# Editing a minibinder against a DUF1877 family protein

The target was a DUF1877 family protein from Promicromonosporaceae.

Target sequence: MGIYFALFPVDSDLVQQDEEWLEEYTDARYREFWEWKDDQAAAVDDPRGHVMLRYQHHYMNLINPYLEAAYDIEPYSWFAGEQVGEFYYVKQPDEVTALAATLSRPAGDVRERLDSLARANLDMVGTWTPLEGLQAIGTVQGGTVDQVWELIHALHAELLAFLRRASDGGQTMIGHFSP

Starting binder: SLKEELEELIDILKDIAREAFRKIMSKGYSKSEVYFYDNIIFIADIRIDALEAMIEEIEEEEQ

Computed backbone of the complex, before any changes:
């Protein structure tokens, strides 16, 4: 199935900074989400669809360089928070609100900045830069570079909407790396 | 069996991805080192998908 990164909003009065609690909570949210997807009559605004936002790693290869180019956000810092156990991260409500506010700003000339970042990161290990990652994903999915940018903007809008919903509710955000 | 060997290889790739992510999140690495470790996760992700597809094919042949 691949390697995944997931975000789970949680009411702040329920959350415990304990790995076993976080595992049980996120497992329940995962089951709830899949029940929603299996429900052929589910409405578009069914709350079961909002309990999790999950990305396979190759979408992180789009999101990380985009957020760095658009907002000077370091890779994965938007996903992270206070680490609990080995692979759980907790963002407090004020951190969620601050991130949503940042991602709401106009991004400017992201393509030019991303190209500049790719050129500045001359990596002796490889050929694998943010631009090359975008092109490889486009090739795998059978799309053009413009179609990959449409996907990036859709991912940005999706993430922002998810963060805003959590922020409006004063919620804490759990991040989970799940290989 | 072949299936068991493929599952073991998946587990190794997952361990590699876990170690690479630990490096990314431990702070103190340069940006190019973060990209290096993130590319390791990318490669592991692709290979796990391919290995799981092979396992599904084996399971279909076994029924």
């Amino acid at each position: 199935m691949g390697i995944y990164f997931a975000l789970f909003p949680v009411d702040s009065d329920l959350v415990q900074q304990d790995e076993e609690w976080l595992e049980e909570y996120t497992d329940a949210r995962y089951r709830e989400f899949w029940e929603w997807k299996d429900d052929q009559a589910a409405a578009v605004d069914d709350p079961r669809g909002h309990v999790m936002l999950r990305y396979q790693h190759h979408y992180m290869n789009l999101i990380n360089p985009y957020l760095e180019a658009a907002y000077d956000i370091e890779p994965y810092s938007w996903f992270a928070g206070e680490q609990v156990g080995e692979f759980y991260y907790v963002k407090q409500p004020d951190e969620v609100t601050a991130l949503a506010a940042t991602l709401s700003r106009p991004a400017g000339d992201v393509r030019e900045r991303l190209d500049s970042l790719a050129r500045a990161n001359l990596d002796m290990v490889g050929t694998w830069t943010p631009l090359e990652g975008l092109q490889a994903i486009g090739t795998v999915q059978g799309g053009t570079v413009d179609q990959v940018w449409e996907l990036i903007h859709a991912l940005h809008a999706e993430l922002l909407a998810f963060l805003r919903r959590a922020s409006d509710g004063g919620q804490t955000m759990i991040g989970h790396f799940s290989p | 069996s072949l299936k068991e060997e493929l599952e073991e290889l998946i587990d190794i790739l997952k361990d590699i991805a876990r170690e690479a992510f630990r490096k990314i999140m431990s702070k103190g690495y340069s940006k190019s080192e973060v990209y290096f470790y993130d590319n390791i996760i990318f490669i592991a992700d692709i290979r796990i998908d391919a290995l799981e597809a092979m396992i599904e094919e084996i399971e279909e042949e076994e029924q």

Every structure and outcome here was predicted from modeled target–binder complexes, not measured.

## Mutant 1: F36Y, I41L, A44L

All three edits lay in the binder's second helix. I41 had rested against target I3 and H57, A44 had only grazed I3, and F36 had no lasting partner.

The mutant ranked better than the starting design and became the reference. Y36 reached target M124, L41 kept H57, and L44 still just brushed I3. Binder D38 and E52 gained hydrogen bonds to target N61 and the G2 backbone, respectively. A subtly better-seated helix may explain the gain.

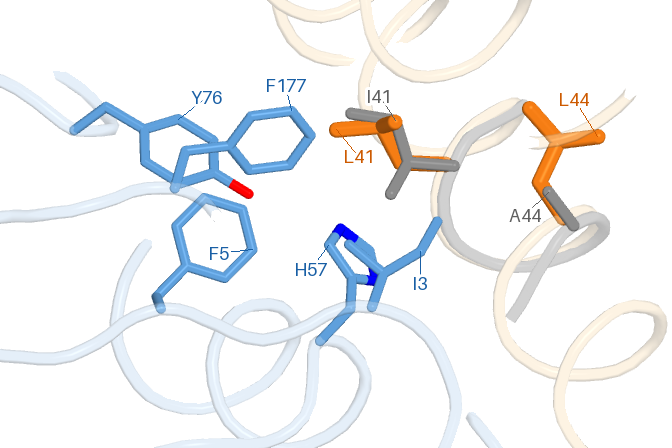
I41L and A44L near target I3, H57 and F177, with old side chains gray, new ones orange and target residues blue. Throughout, dashed lines are the polar contacts of just the one model drawn; only those that persist from model to model count as bonds in the text.

## Mutant 2: F42H, I48L

In the second helix, F42 had lain against target H58, N61 and I137, and I48 against G2 and I3.

The pair was predicted to be helpful, making this the new reference. H42 hydrogen-bonded to target N61, replacing binder D38 as its partner. L48 stayed on target I3, and binder L41 reached F177. Histidine plausibly suited the polar N61 better than phenylalanine, though either edit could have contributed.

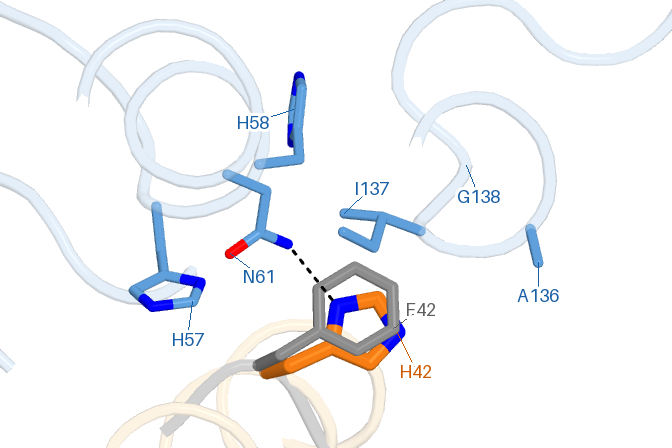
F42H beside target H57, H58, N61 and I137.

## Mutant 3: S32G, Y36H, L48I

Binder S32 had touched target M124 and L48 had touched I3, while Y36 no longer had a consistent contact.

This combination ranked worse and was dropped. G32 scarcely reached the target, H36 met target V125, and I48 covered G2 and I3. Binder D45 lost its hydrogen bond to target Q56. That loss, or glycine's tendency to loosen a helix, may have been responsible.

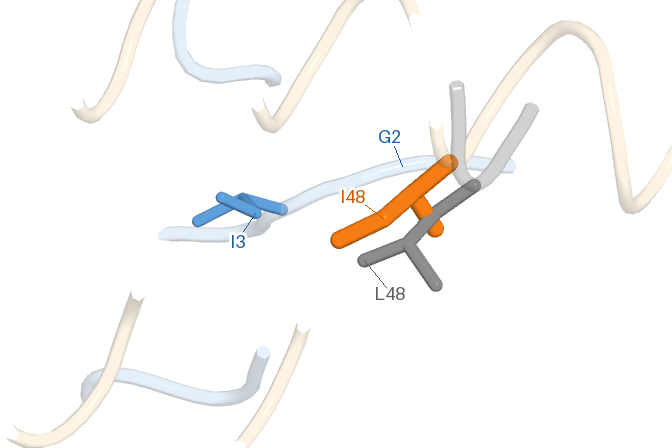
L48I next to target G2 and I3.

## Mutant 4: D38L, L48V, E52A

D38, midway along the second helix, had hydrogen-bonded to target H57 and Y76. Farther along, L48 had contacted target I3, and E52 had touched M1 and bonded to the G2 backbone.

These edits were predicted to be very harmful. L38 lay among target H57, N61, N64 and Y76, but leucine's side chain cannot hydrogen-bond. V48 shifted to target M1 and G2, and A52 kept only M1. The added packing apparently could not replace the polar bonds.

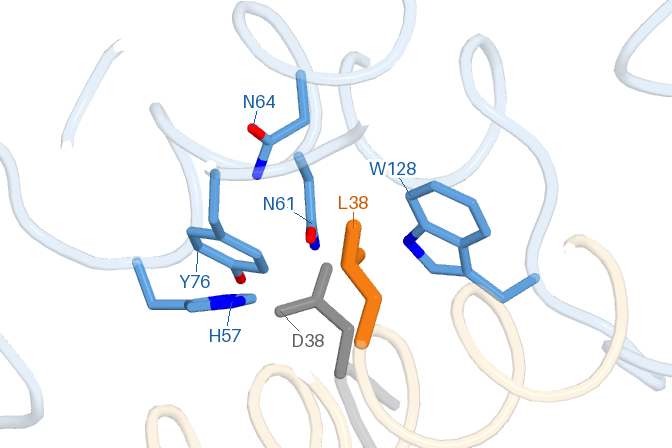
D38L among target H57, N61, N64 and Y76.

## Mutant 5: F21Y, S32G

F21, in the binder's first helix, had nestled among target F5, Y76, F79, F87, Y89 and F177. S32 had touched target M124.

The mutant ranked far worse. Y21 hydrogen-bonded to target Y89 but left Y76 and F79, and G32 again made little contact. The aromatic pocket may have had trouble accommodating the added hydroxyl, although the glycine was also a suspect.

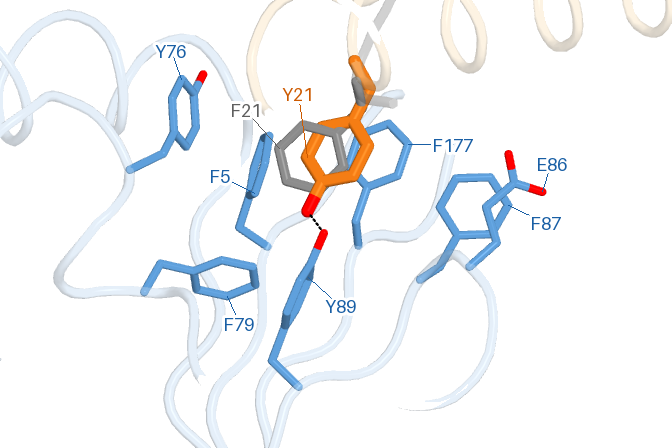
F21Y amid target F5, Y76, F79, F87, Y89 and F177.

## Mutant 6: Y35L, D38T, L44Y

Binder Y35 and L44 had only skimmed target V125 and I3, respectively, while D38 had bonded to H57 and Y76.

The prediction was that these edits were strongly harmful. L35 met target N121, and Y44 remained marginal. T38 kept a bond to target Y76 but reached H57 through a backbone bond. Hydrogen bonding alone was perhaps insufficient here without aspartate's charge and shape.

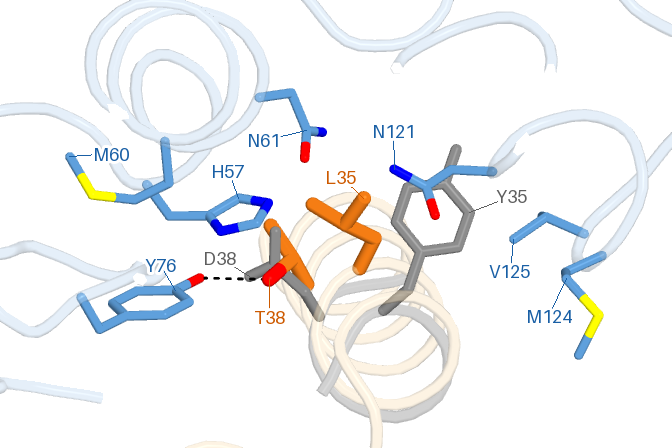
D38T and Y35L near target H57, Y76, N121 and V125.

## Mutant 7: D11S, R22K, M25Q

On the first helix, R22 had formed a salt bridge with target E86 and leaned on F87. M25 had touched target A80 and Y89, and D11 had no regular partner.

Together they ranked far below the reference. K22 preserved the salt bridge without touching target F87, Q25 retained only Y89, and S11 made no lasting contact. Keeping the charge seemingly did not compensate for thinner packing beside the aromatic pocket.

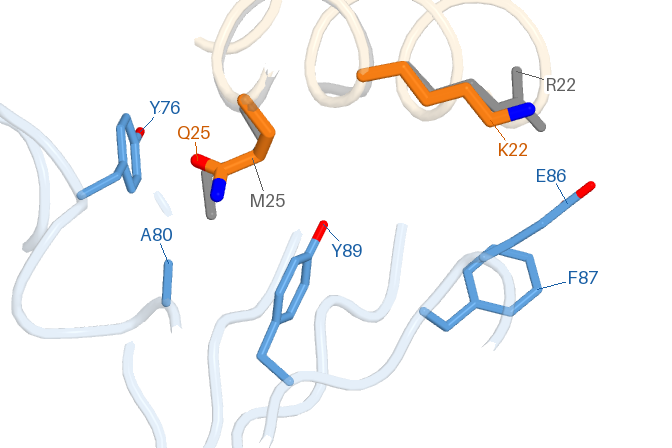
M25Q and R22K facing target A80, E86, F87 and Y89.

## Mutant 8: F21Y, Y29T, N39W

Binder F21 had occupied the aromatic pocket, N39 had just reached target V125, and Y29, in the binder's loop, had no stable contact.

This mutant ranked much worse. W39 found target W128, and T29 stayed free. Y21 again bonded to target Y89 and left Y76 and F79, while binder R22, M25 and L41 each lost packing. Seeing the same disturbance without S32G strengthened the case against the hydroxyl.

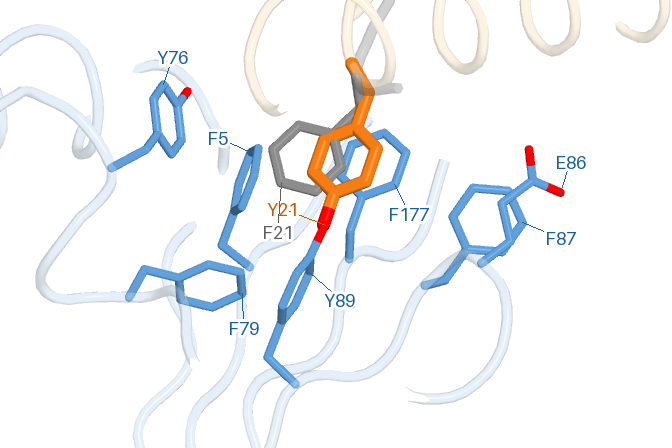
F21Y with target F5, Y76, F87, Y89 and F177.

## Mutant 9: R18E, M25A, N39R

Binder R18 had rested on target F87 and P179, M25 on A80 and Y89, and N39 only faintly on V125.

The set was predicted to be harmful. E18 lay against target E86 and F87, A25 kept just Y89, and R39 met W128. Binder R22 lost its salt bridge to E86, and H42 its bond to target N61. Placing a negative charge beside E86 probably contributed.

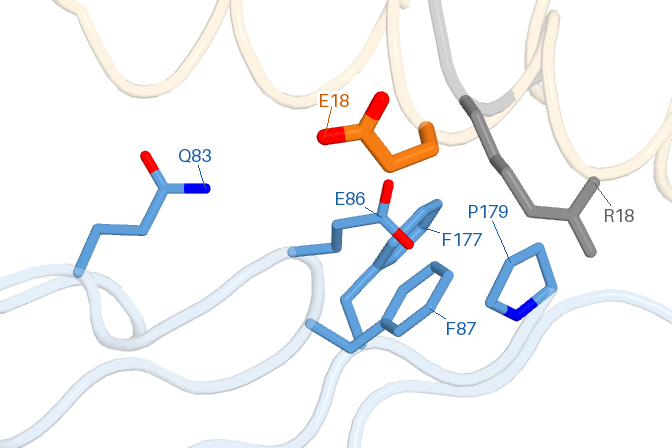
R18E near target E86, F87 and P179.

## Mutant 10: E33A, H42I, D49E

Binder H42 had hydrogen-bonded to target N61, and D49 to the M1 backbone. E33 had no persistent partner.

A far worse ranking followed. I42 pressed against target H57 and N61 without a hydrogen bond, E49 bonded to Q56 instead of M1, and A33 remained free. Losing histidine's polar partnership was a likely cost.

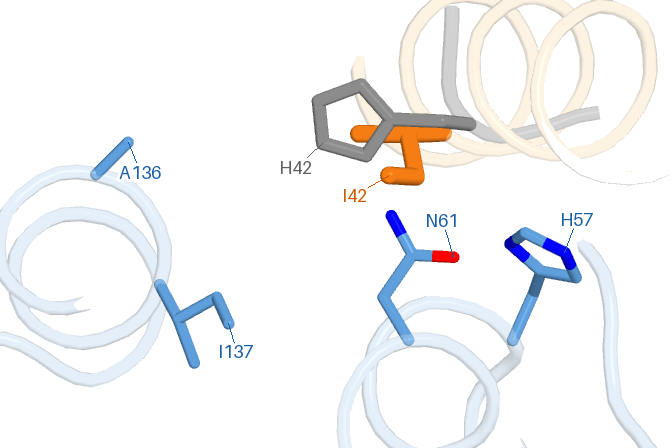
H42I beside target H57 and N61.

## Mutant 11: L41R, E52R

Binder L41 had sat against target H57 and F177, while E52 had touched M1 and bonded to the G2 backbone.

The two edits were predicted to be highly harmful. R52 bonded to the backbone of target M1 and G2, and R41 lay among I3, F5 and F177. Binder D38 and D45 lost their bonds to target H57 and Q56, respectively. A long, charged residue in that hydrophobic patch may have unsettled its neighbors.

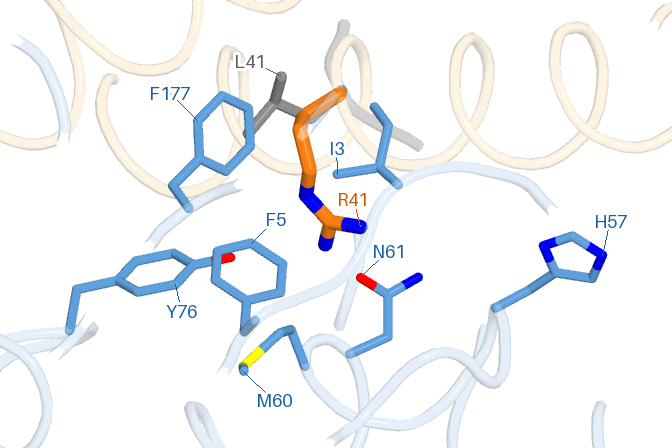
L41R among target I3, F5, H57 and F177.

## Mutant 12: Y29V, D49E, E52K

Near the binder's C-terminus, D49 and E52 had both touched target M1, bonding to the backbones of M1 and G2, respectively. Y29 had no steady partner.

This mutant ranked better and took over as the reference. E49 hydrogen-bonded to target Q56, K52 stayed against M1, and V29 remained free. Binder L41 and L48 gained target I3 and G2, respectively, suggesting a snugger fit. With D49E present here too, H42I looked the likelier problem in mutant 10.

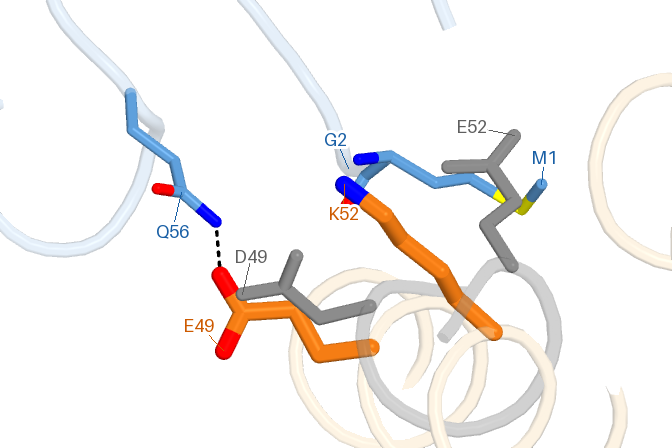
D49E and E52K beside target M1, G2 and Q56.

## Mutant 13: A17F, M25V, H42L

Binder A17 had lightly brushed target I3, F177 and P179. M25 had contacted target A80 and Y89, and H42 had bonded to N61.

The mutant ranked far worse, and modeling gave no reliable placement for it, leaving no contacts to interpret. Crowding at position 17 and loss of histidine's bond were possible causes.

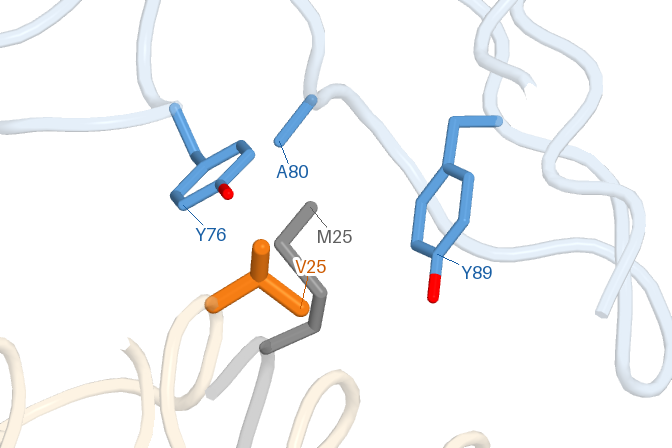
M25V with target Y76, A80 and Y89.

## Mutant 14: R22F, Y35H, D38L

Binder R22 had paired with target E86, and D38 with H57 and Y76. In this reference, Y35 had hydrogen-bonded to target E68 and lain against P75, N121 and M124.

The edits were predicted to be severely harmful. F22 hardly met the target, H35 bonded to target N121 but lost the other partners, and L38 merely rested on Y76. Each removed a polar link, so the cost may have been shared.

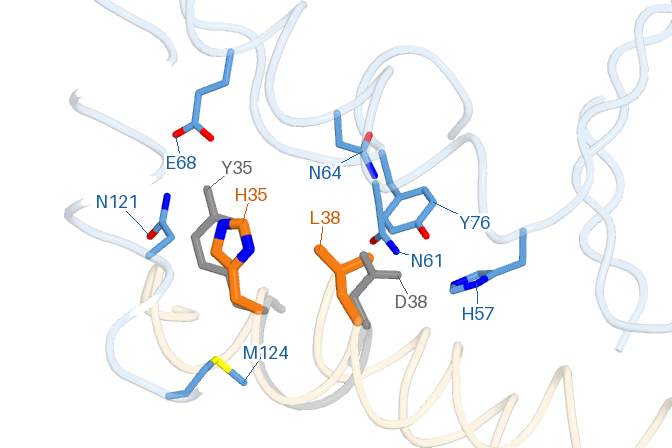
Y35H and D38L near target H57, E68, Y76 and N121.

## Mutant 15: K14R, I24F, D38E

Binder K14 had touched target P179, I24 had touched Y76, and D38 had bonded to H57 and Y76.

This trio ranked much worse. R14 and F24 kept their partners, but E38 lost target H57, and binder F21 slipped off Y76 and F79. Glutamate may have been too long to bridge H57 and Y76, or F24 may have crowded the site.

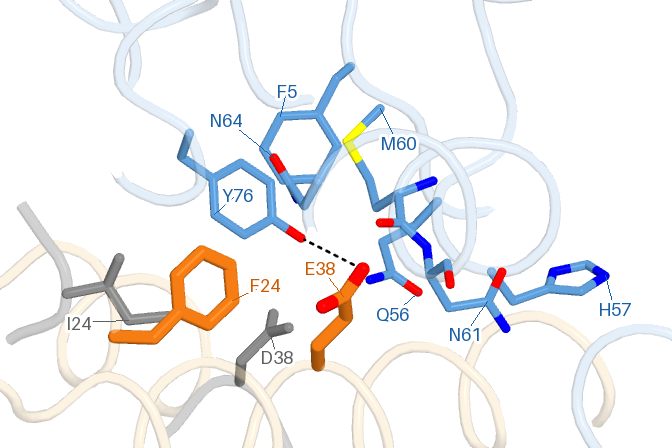
D38E and I24F around target H57, N61 and Y76.

## Mutant 16: A17M, Y35A, L41V

Binder A17 had made only glancing contacts, Y35 had spanned target E68, P75, N121 and M124, and L41 had touched I3, H57 and F177.

The changes were predicted to be very harmful. M17 reached target I3, but A35 made almost no contact and V41 lost F177. Binder D45 also let go of target Q56. Shortening two well-placed side chains probably outweighed any gain from methionine.

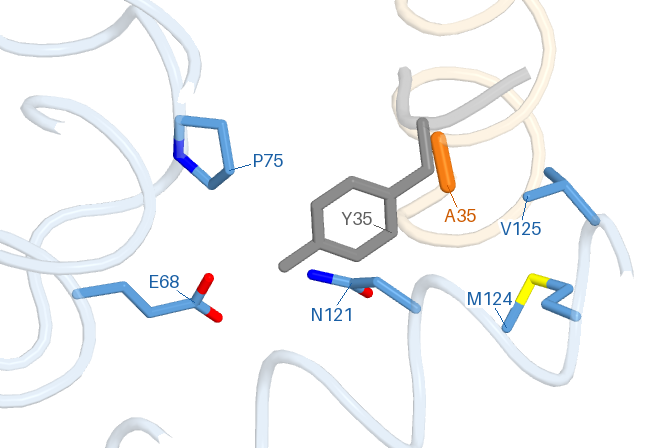
Y35A facing target E68, P75, N121 and M124.

## Mutant 17: M25I, K31N, D38L

Binder M25 had touched target A80 and Y89, K31 had formed a salt bridge with E68, and D38 had bonded to H57 and Y76.

The result ranked far worse. I25 kept only target Y89, N31 hydrogen-bonded to E68, and L38 lay against N61 and Y76. The repeated loss of aspartate's bonds was a plausible cause, though D38L was never tested alone.

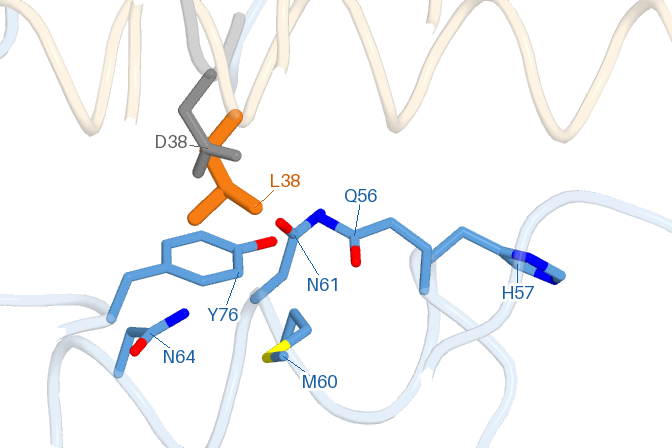
D38L near target H57, N61 and Y76.

## Mutant 18: F21V, K31V

Binder F21 had filled the aromatic pocket, and K31 had paired with target E68.

The edits were predicted to be harmless, ranking about level with the reference, which was retained. V21 kept target F5, F87 and F177, while V31 settled against E74 and P75. Binder M25 and V34 reached target F79 and Y76, respectively, perhaps compensating for the missing ring. Tyrosine's trouble at position 21 thus seemed to involve bulk or polarity more than lost contacts.

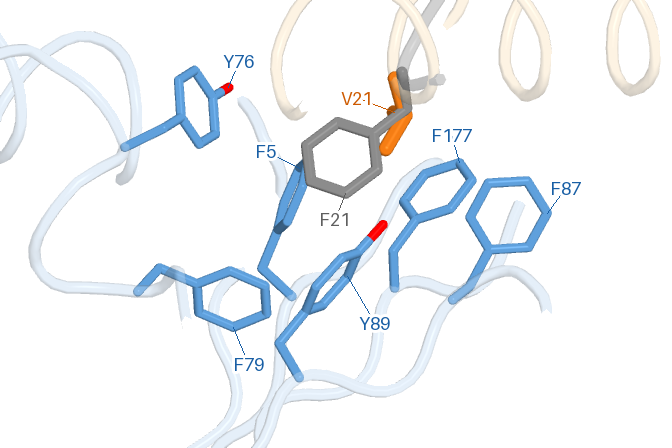
F21V amid target F5, F87, Y89 and F177.

## The final design

Mutant 12 was the best overall and ranked far better than the start, with a confidently predicted interface. It carried Y29V, F36Y, I41L, F42H, A44L, I48L, D49E and E52K.

Final binder: SLKEELEELIDILKDIAREAFRKIMSKGVSKSEVYYYDNILHILDIRLEALKAMIEEIEEEEQ

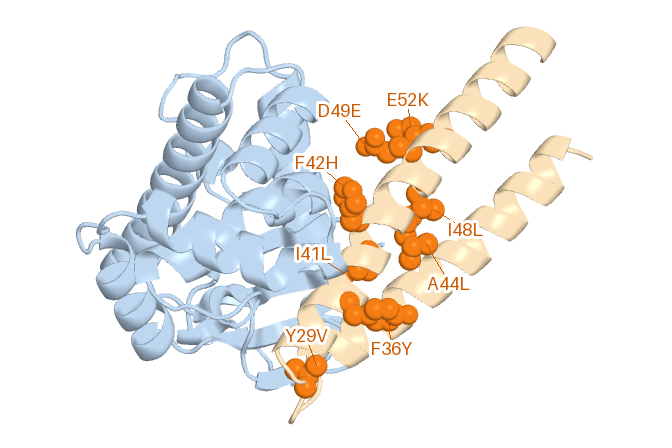
The final complex, with the target pale blue, the binder pale orange and side chains that differ from the start as orange spheres.

## What this target wants from a binder

Because edits came in groups, the preferences at single positions are inferences. On the binder's first helix, the predictions favored a nonpolar residue at 21 for the target's aromatic pocket: phenylalanine, or valine alongside K31V. Around it they favored a small residue at 17, methionine at 25, and arginines at 18 and 22 facing target E86 and F87.

On the second helix, they favored aspartate at 38 bridging target H57 and Y76, histidine at 42 for N61, and tyrosine at 35 for E68 and its neighbors. Leucines at 41 and 48 covered target I3, while binder D45, never edited, and E49 bonded to Q56.

The predictions disfavored mutants with tyrosine at 21, an acid at 18, glycine at 32, arginine at 41, an aliphatic residue at 42, or any tested replacement for binder M25, Y35 or D38. Extra packing generally did not appear to make up for disrupting the central hydrogen bonds.